# Side-chain edits to an antibody Fv against a HigA antidote protein

A helical leucine, met by loops from both antibody chains, marked this site on the target, a bacterial addiction module antidote protein of the HigA family. Glutamates lay nearby, and the site continued along an N-terminal loop.

Target sequence: MKMYNPPHPGEVLQELYLQPLGLTVTETADALGVSHQILSAIIEGCYSITPDIAMRLSKAFSTNPTVWLGMEQDYDLWQVKQRLDLSEVRVLRDSESEFMASF

Starting Fv: VH: QVQLQQSGPRLVRPSQTLSLTCAISGDSVSSGFIGWSWIRQSPSRGLEWLGRTYYISQWINDYAVSVKSRITVNPDTSRNQFTLQLNSVTPEDTALYYCARHDYLYVYFDIWGQGTLVTVSS VL: QSALTQPASVSGSPGQSITISCTGTSSDMGGKYRISWYQQHPDKAPKVLLYEVSQRASGVSSRFSGSKSGNTASLTISGLQAEDQADYHCSSGKISNPGVFGGGTKLTVL

A model of the two together, with the target as the first chain:
Amino acid sequence: MKMYNPPHPGEVLQELYLQPLGLTVTETADALGVSHQILSAIIEGCYSITPDIAMRLSKAFSTNPTVWLGMEQDYDLWQVKQRLDLSEVRVLRDSESEFMASF
Amino acid sequence: QVQLQQSGPRLVRPSQTLSLTCAISGDSVSSGFIGWSWIRQSPSRGLEWLGRTYYISQWINDYAVSVKSRITVNPDTSRNQFTLQLNSVTPEDTALYYCARHDYLYVYFDIWGQGTLVTVSS
Amino acid sequence: QSALTQPASVSGSPGQSITISCTGTSSDMGGKYRISWYQQHPDKAPKVLLYEVSQRASGVSSRFSGSKSGNTASLTISGLQAEDQADYHCSSGKISNPGVFGGGTKLTVL
Repeated sequence: MKMYNPPHPGEVLQELYLQPLGLTVTETADALGVSHQILSAIIEGCYSITPDIAMRLSKAFSTNPTVWLGMEQDYDLWQVKQRLDLSEVRVLRDSESEFMASF
Repeated sequence: QVQLQQSGPRLVRPSQTLSLTCAISGDSVSSGFIGWSWIRQSPSRGLEWLGRTYYISQWINDYAVSVKSRITVNPDTSRNQFTLQLNSVTPEDTALYYCARHDYLYVYFDIWGQGTLVTVSS
Repeated sequence: QSALTQPASVSGSPGQSITISCTGTSSDMGGKYRISWYQQHPDKAPKVLLYEVSQRASGVSSRFSGSKSGNTASLTISGLQAEDQADYHCSSGKISNPGVFGGGTKLTVL
């Protein structure tokens, strides 16, 4: 899986599951046992897929919950990379020997 | 080293069905996050995406609006291939047809078949 | 559906940089749309160069770069070489609707 600007899992849910299966947000929220507001926010990329929601999605769509959690993780890490400055974080363990061994 | 090998007739009469096959090696037609598309190319229209099949808990098909009433794309897991059927063809369907693998999360076509020039004429 | 506009042809001399534009509307190039570029030599299938606007596919030279501003994506080829003579296609798509292509640009290396 590529780690460059990955889609929010809500976009994947809408475009690859709900739209092709002809499911409305209302039907899906009811089937998942979550509020319409929460599901709409997930689809718009404004709310994270929690482990609870990943389990519900997995049951509803016969998927593995780690598929949903993995997409959320990739999205979150990319978003953090766009704004987080790590220049002040000190390296406490350095693996430079592995780099030199390949030389 | 994924490869796509196309086969099928190169001449089709008007009103008949155009049928092409794309055999996959080095990957599975049911691979996750992968779609299997047909794209055609003509001088007047350029490259034109026609449709795809992909597997997410079930087989899903998406078709371009321009051909949606006439097109079928079918996977064949036992032979690891997928097919194009385009019904009721006219000379406007004369084109170079490609099958292509695409990454449907990042929406690009990374592996293409060799192409099959299909002529529709009587 | 050639909803994306590319120049019909561009030319350049070896060693120069050239840029090929690809312009659509916000409904074809807006936020959820992902941009890719393809090179096609005569009698060959297209080959992906860039995806996600600027990310090079495996094995693609760093001489190829991409950018997007508003509804216009650009492919830049630096250090132009004779082997770069080909047709170039842009594409825009989203997860539910892939594969809107530009009309193509013929690059001639003088």

All structures and outcomes here were predicted by computation, and none was measured. Binder residues carry H: or L: for the heavy or light chain, target residues have no prefix, and numbering is sequential along each chain. Each mutant was made from the template, meaning the best design up to that point.

## H:I56N

H:I56, in CDR-H2, rested against L16 and Y17. Changing it to asparagine left an about equally good binder in the prediction. The amide hydrogen-bonded to Y17 but lost L16, so a polar gain may have offset a nonpolar loss. The edit was not kept.

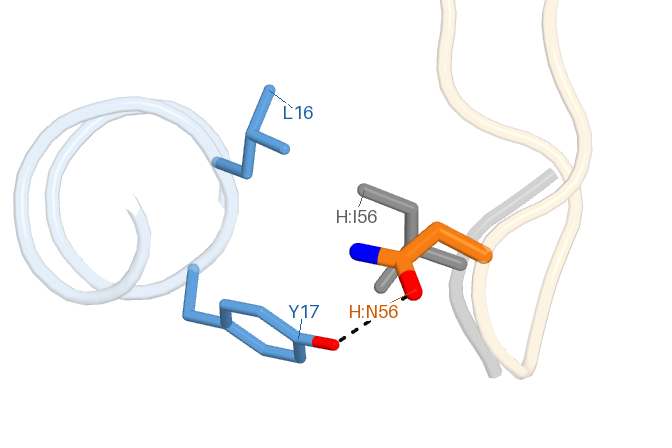
H:I56N beside L16 and Y17, with the old side chain gray, the new one orange and target residues blue. Only one of the repeated predictions is pictured each time, with dashes for its possible hydrogen bonds; the discussion ignores those that don't recur across predictions.

## H:S57R and H:Y106P

H:S57, in CDR-H2, hydrogen-bonded to the F61 backbone. H:Y106, in CDR-H3, bonded to the backbone of K2 and Y4 and lay against both and P6. The binder bearing arginine and proline at these positions was predicted to underperform the template. It could not be placed reliably on the target, and neither edit could be blamed alone.

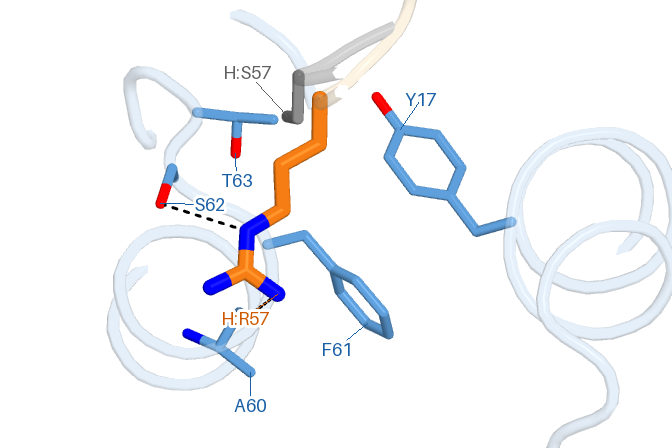
The H:S57R position with Y17, F61, S62 and T63.

## L:R34K

L:R34, in CDR-L1, only grazed N5, P7 and E11. Predicted affinity for the lysine mutant stayed about the same. Lysine formed a salt bridge with E11 while H:L105 lost V12, perhaps an even trade, and the template stood.

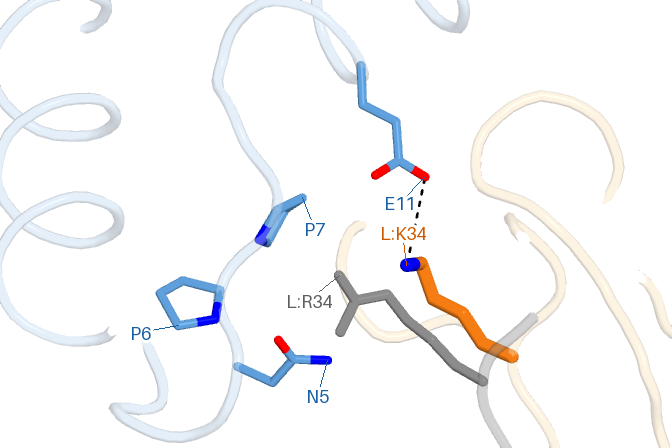
L:R34K near N5, P6, P7 and E11.

## H:Y108W

H:Y108, in CDR-H3, lay against K2 and hydrogen-bonded to it. Tryptophan left the modelled binder about as strong and was not adopted. It found no lasting contact, and losses elsewhere included the salt bridge from H:D103 to K2. New contacts from H:D103 to M1 and from L:Q55 to Y4 may have compensated.

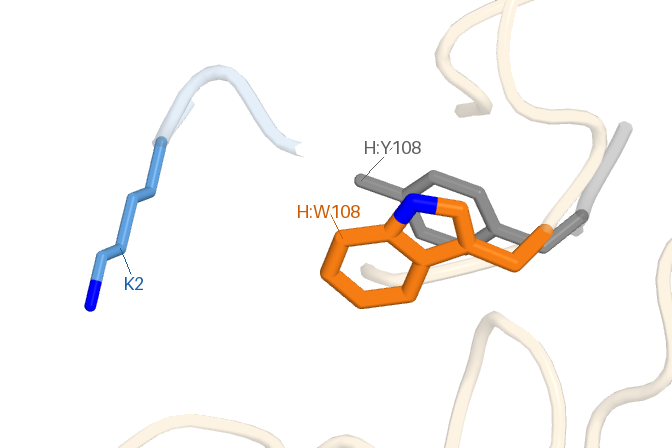
H:Y108W next to K2.

## H:L105T and L:I95K

H:L105, in CDR-H3, touched P7 and V12, while L:I95, in CDR-L3, touched P7, E11, E15 and L16. With threonine and lysine in their places, the binder fell far below the template in predicted strength. No dependable binding geometry emerged. Polar groups probably suited this partly hydrophobic patch poorly, though the two effects could not be separated.

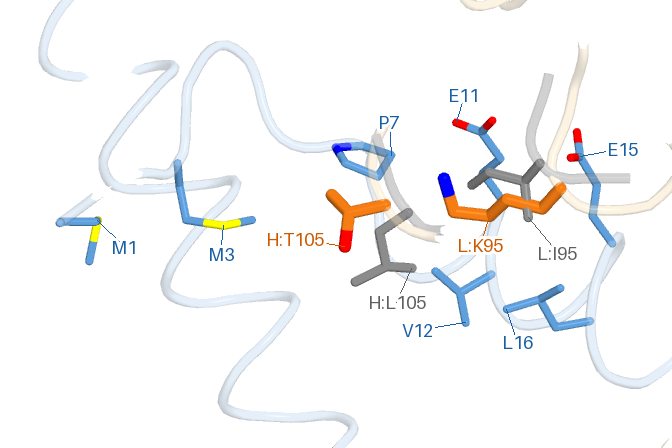
L:I95K and H:L105T among P7, E11, V12, E15 and L16.

## L:I95M

The branched L:I95 covered P7, E11, E15 and L16. Predicted affinity for the methionine mutant rose sharply, and it became the template. Methionine kept those partners and took over V12 from H:L105, while H:Y106 gained N5. Its longer, flexible chain probably followed the helix surface more closely.

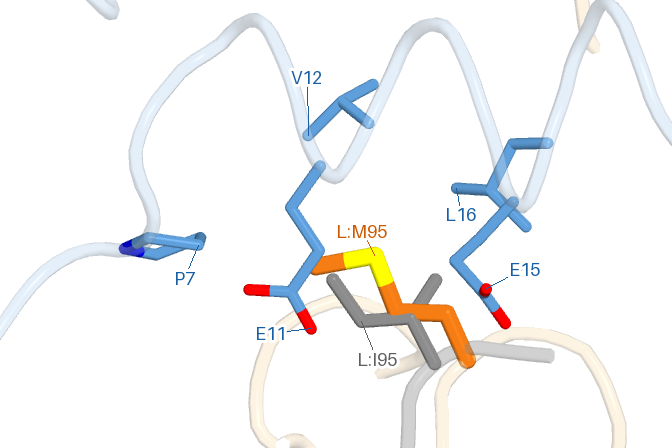
L:I95M with P7, E11, V12, E15 and L16.

## L:M95L

L:M95 spanned P7, E11, V12, E15 and L16. Leucine made for a weaker predicted binder. It held the helix but missed P7, plausibly because it is shorter and forked. L:R34 also exchanged a salt bridge with E11 for a hydrogen bond to the N5 backbone.

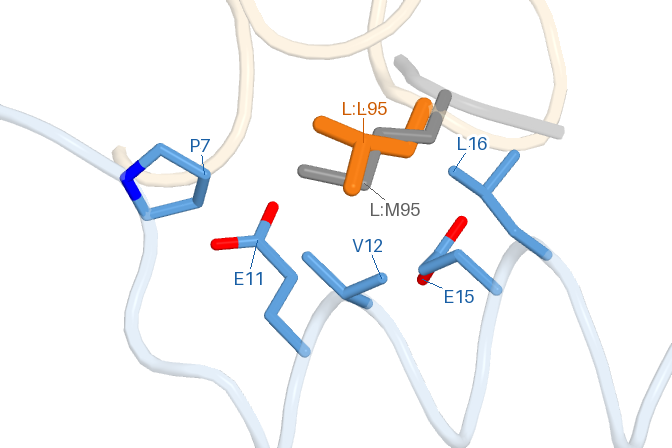
L:M95L with P7, E11, V12, E15 and L16.

## H:G32L

H:G32, in CDR-H1, had no regular partner on the target. The binder bearing leucine there performed much like the template in the prediction. The new side chain reached V67, apparently too modest a contact to matter alone, and the template was unchanged.

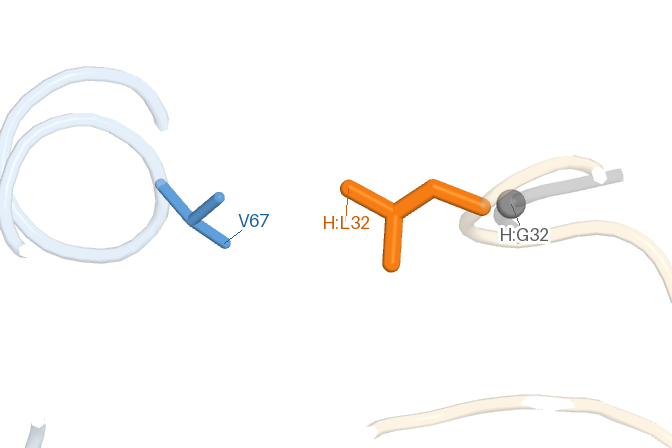
H:G32L beside V67.

## H:S57R

The small H:S57 hydrogen-bonded to the F61 backbone. Predicted affinity went down with arginine as the sole edit. Arginine bonded to the S62 backbone instead and leaned on S62 and T63, suggesting that it overshot a spot that serine fitted.

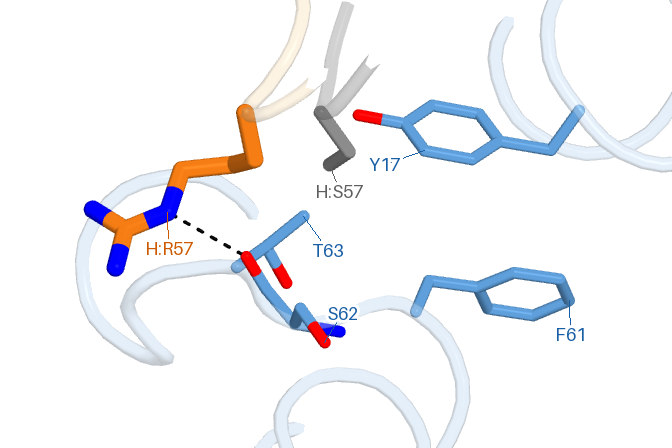
H:S57R with Y17, F61, S62 and T63.

## H:G32L and L:K94R

H:G32 made no lasting contact, and L:K94, in CDR-L3, merely brushed E15. Leucine and arginine together left a stronger predicted binder, and both were carried forward. H:L32 again met V67, and L:R94 formed a salt bridge with E15. Since leucine alone had been neutral, the gain probably depended on arginine, whose broad guanidinium pairs well with a carboxylate, although it may have needed both edits.

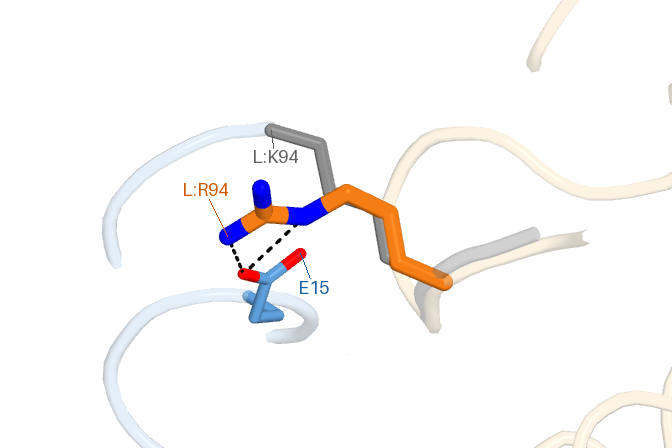
L:K94R beside E15.

## L:M95A

L:M95 stretched from P7 across E11, V12, E15 and L16. The binder bearing alanine was computed to underperform the template. Alanine kept only E15 and L16, adding a hydrogen bond from its backbone to E15. That apparently could not replace the lost packing.

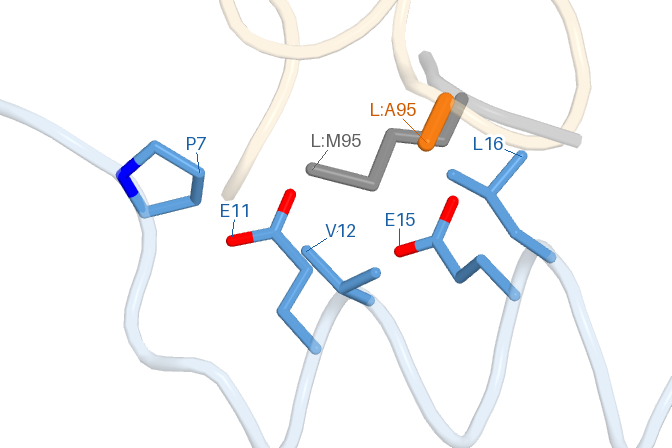
L:M95A with P7, E11, V12, E15 and L16.

## H:H102L

H:H102, in CDR-H3, had no stable contact with the target. Predicted affinity for the leucine mutant went up, and the edit joined the template. Leucine made no lasting contact either, but H:Y54 gained a hydrogen bond to the L16 backbone, H:S57 met S62, and H:I56 lost L16. The benefit was presumably indirect, perhaps through how the loops settled.

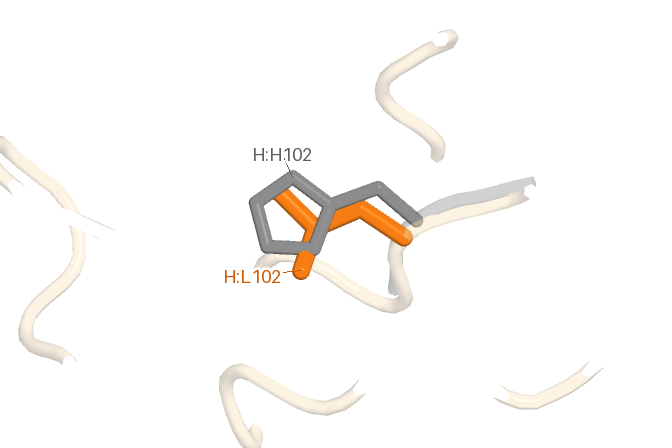
H:H102L, with no target residue near enough to be drawn.

## L:M95A

In the updated template, L:M95 still covered P7, E11, V12, E15 and L16. Alanine again left a weaker binder in the prediction. It bonded to E15 through its backbone but gave up P7, E11 and V12. H:F33 gained contact with V12 and L16, seemingly without making up the difference.

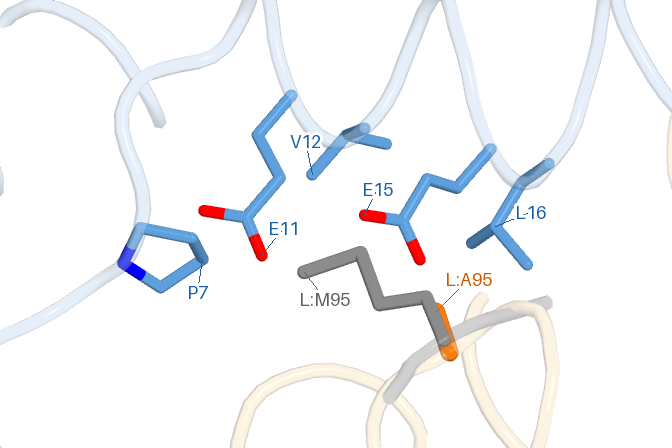
L:M95A among P7, E11, V12, E15 and L16.

## H:R52I

H:R52, in CDR-H2, made only glancing contact with L16. The binder bearing isoleucine was predicted to outperform the template and replaced it. Isoleucine had no steady partner, but H:F33 gained V12 and H:Q58 gained L21, while H:S57 lost S62. Removing a long, charged side chain may have let its neighbours settle onto hydrophobic surface.

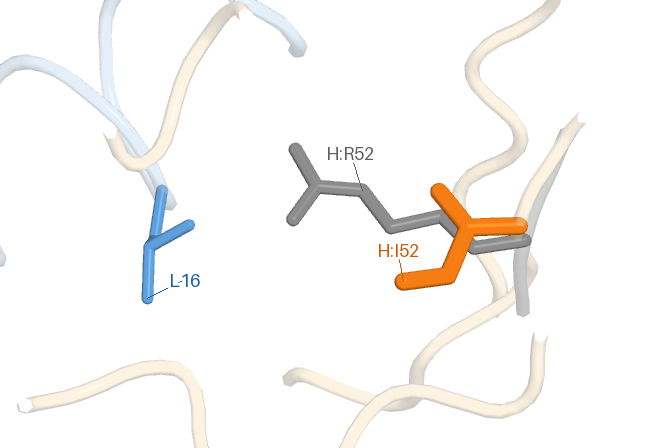
H:R52I near L16.

## H:Y104Q

H:Y104, in CDR-H3, leaned on L16. Predicted affinity for the glutamine mutant hardly changed, and tyrosine stayed. Glutamine still touched L16, suggesting that the ring was dispensable, although H:Y54 lost its bond to the L16 backbone.

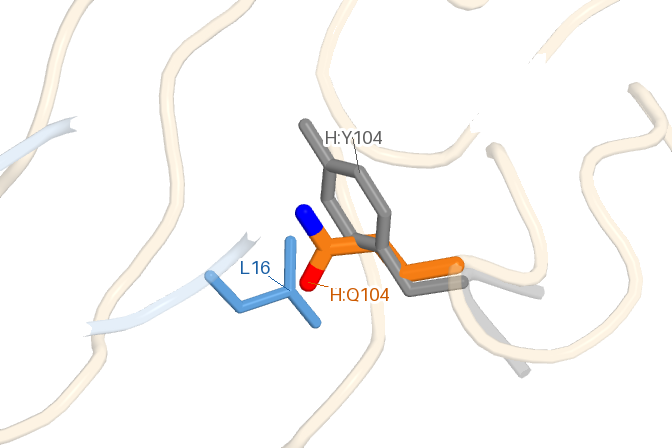
H:Y104Q beside L16.

## L:M95N

L:M95 lay over P7, E11, V12, E15 and L16. Asparagine left a far weaker predicted binder. It reached only E15 and L16, while H:Y54 came away from L16 and L:K32 from E11. A short, polar amide probably matched this surface badly, and a salt bridge from L:R34 to E11 did not rescue it.

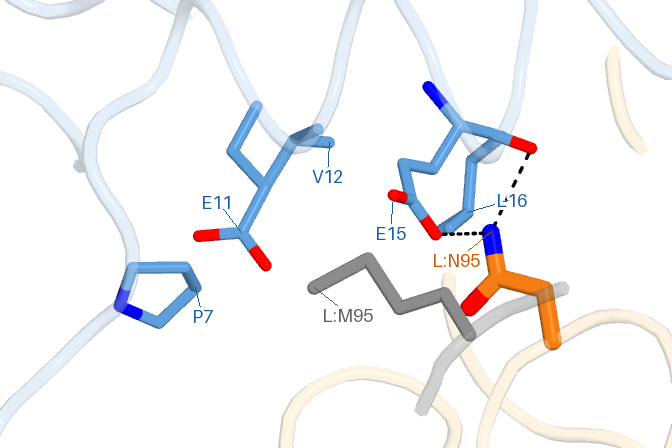
L:M95N with P7, E11, V12, E15 and L16.

## L:M95L

L:M95 linked P7 in the loop with E11, V12, E15 and L16 in the helix. The binder bearing leucine underperformed this template by a wide predicted margin. Leucine again missed P7, which pointed to inadequate reach, but the contacts did not explain why the penalty was larger than before.

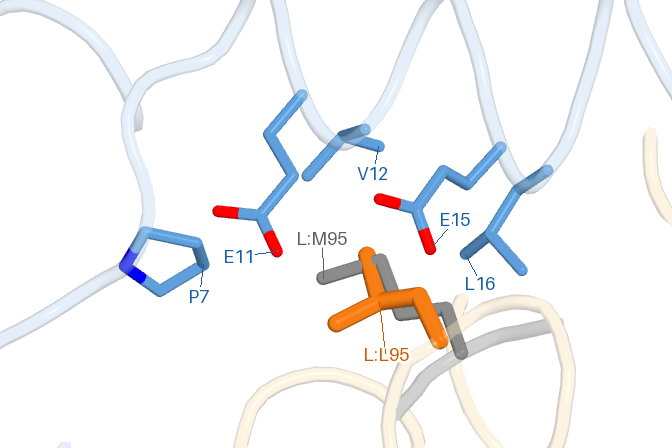
L:M95L among P7, E11, V12, E15 and L16.

## H:G32L, H:R52I, H:H102L, L:K94R and L:I95M together

The best design carried these edits and was predicted to bind far better than the starting Fv, with a confidently modelled interface.

Final Fv: VH: QVQLQQSGPRLVRPSQTLSLTCAISGDSVSSLFIGWSWIRQSPSRGLEWLGITYYISQWINDYAVSVKSRITVNPDTSRNQFTLQLNSVTPEDTALYYCARLDYLYVYFDIWGQGTLVTVSS VL: QSALTQPASVSGSPGQSITISCTGTSSDMGGKYRISWYQQHPDKAPKVLLYEVSQRASGVSSRFSGSKSGNTASLTISGLQAEDQADYHCSSGRMSNPGVFGGGTKLTVL

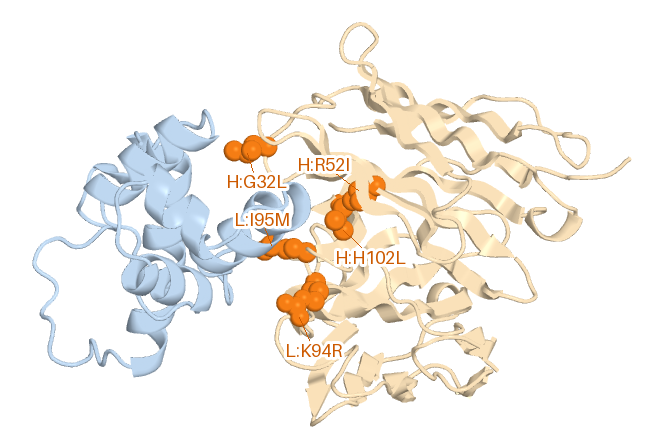
The whole final complex, with the target pale blue, the binder pale orange and side chains that differ from the start as orange spheres.

Above all, the predictions favored a long, unbranched, nonpolar side chain at L:95. Of the residues with modelled contacts there, only methionine reached both P7 and V12, and isoleucine, leucine, alanine and asparagine all fared worse. Next to it, they favored L:R94 against E15, in company with H:L32 against V67. They also preferred aliphatic residues at H:52 and H:102, although neither held the target directly.

In the final model, H:F33, H:Y54 and H:I56 covered the hydrophobic surface around L16 and Y17, while H:D103, H:Y106 and L:E52 held the N-terminal loop. A small hydrogen-bonding residue suited H:57, where arginine lowered predicted affinity. The predictions also argued against pairing that arginine with H:Y106P, and strongly against H:L105T with L:I95K. The replacements tried at H:56, H:104, H:108 and L:34 were tolerated but brought no predicted gain, even when they added a hydrogen bond or salt bridge.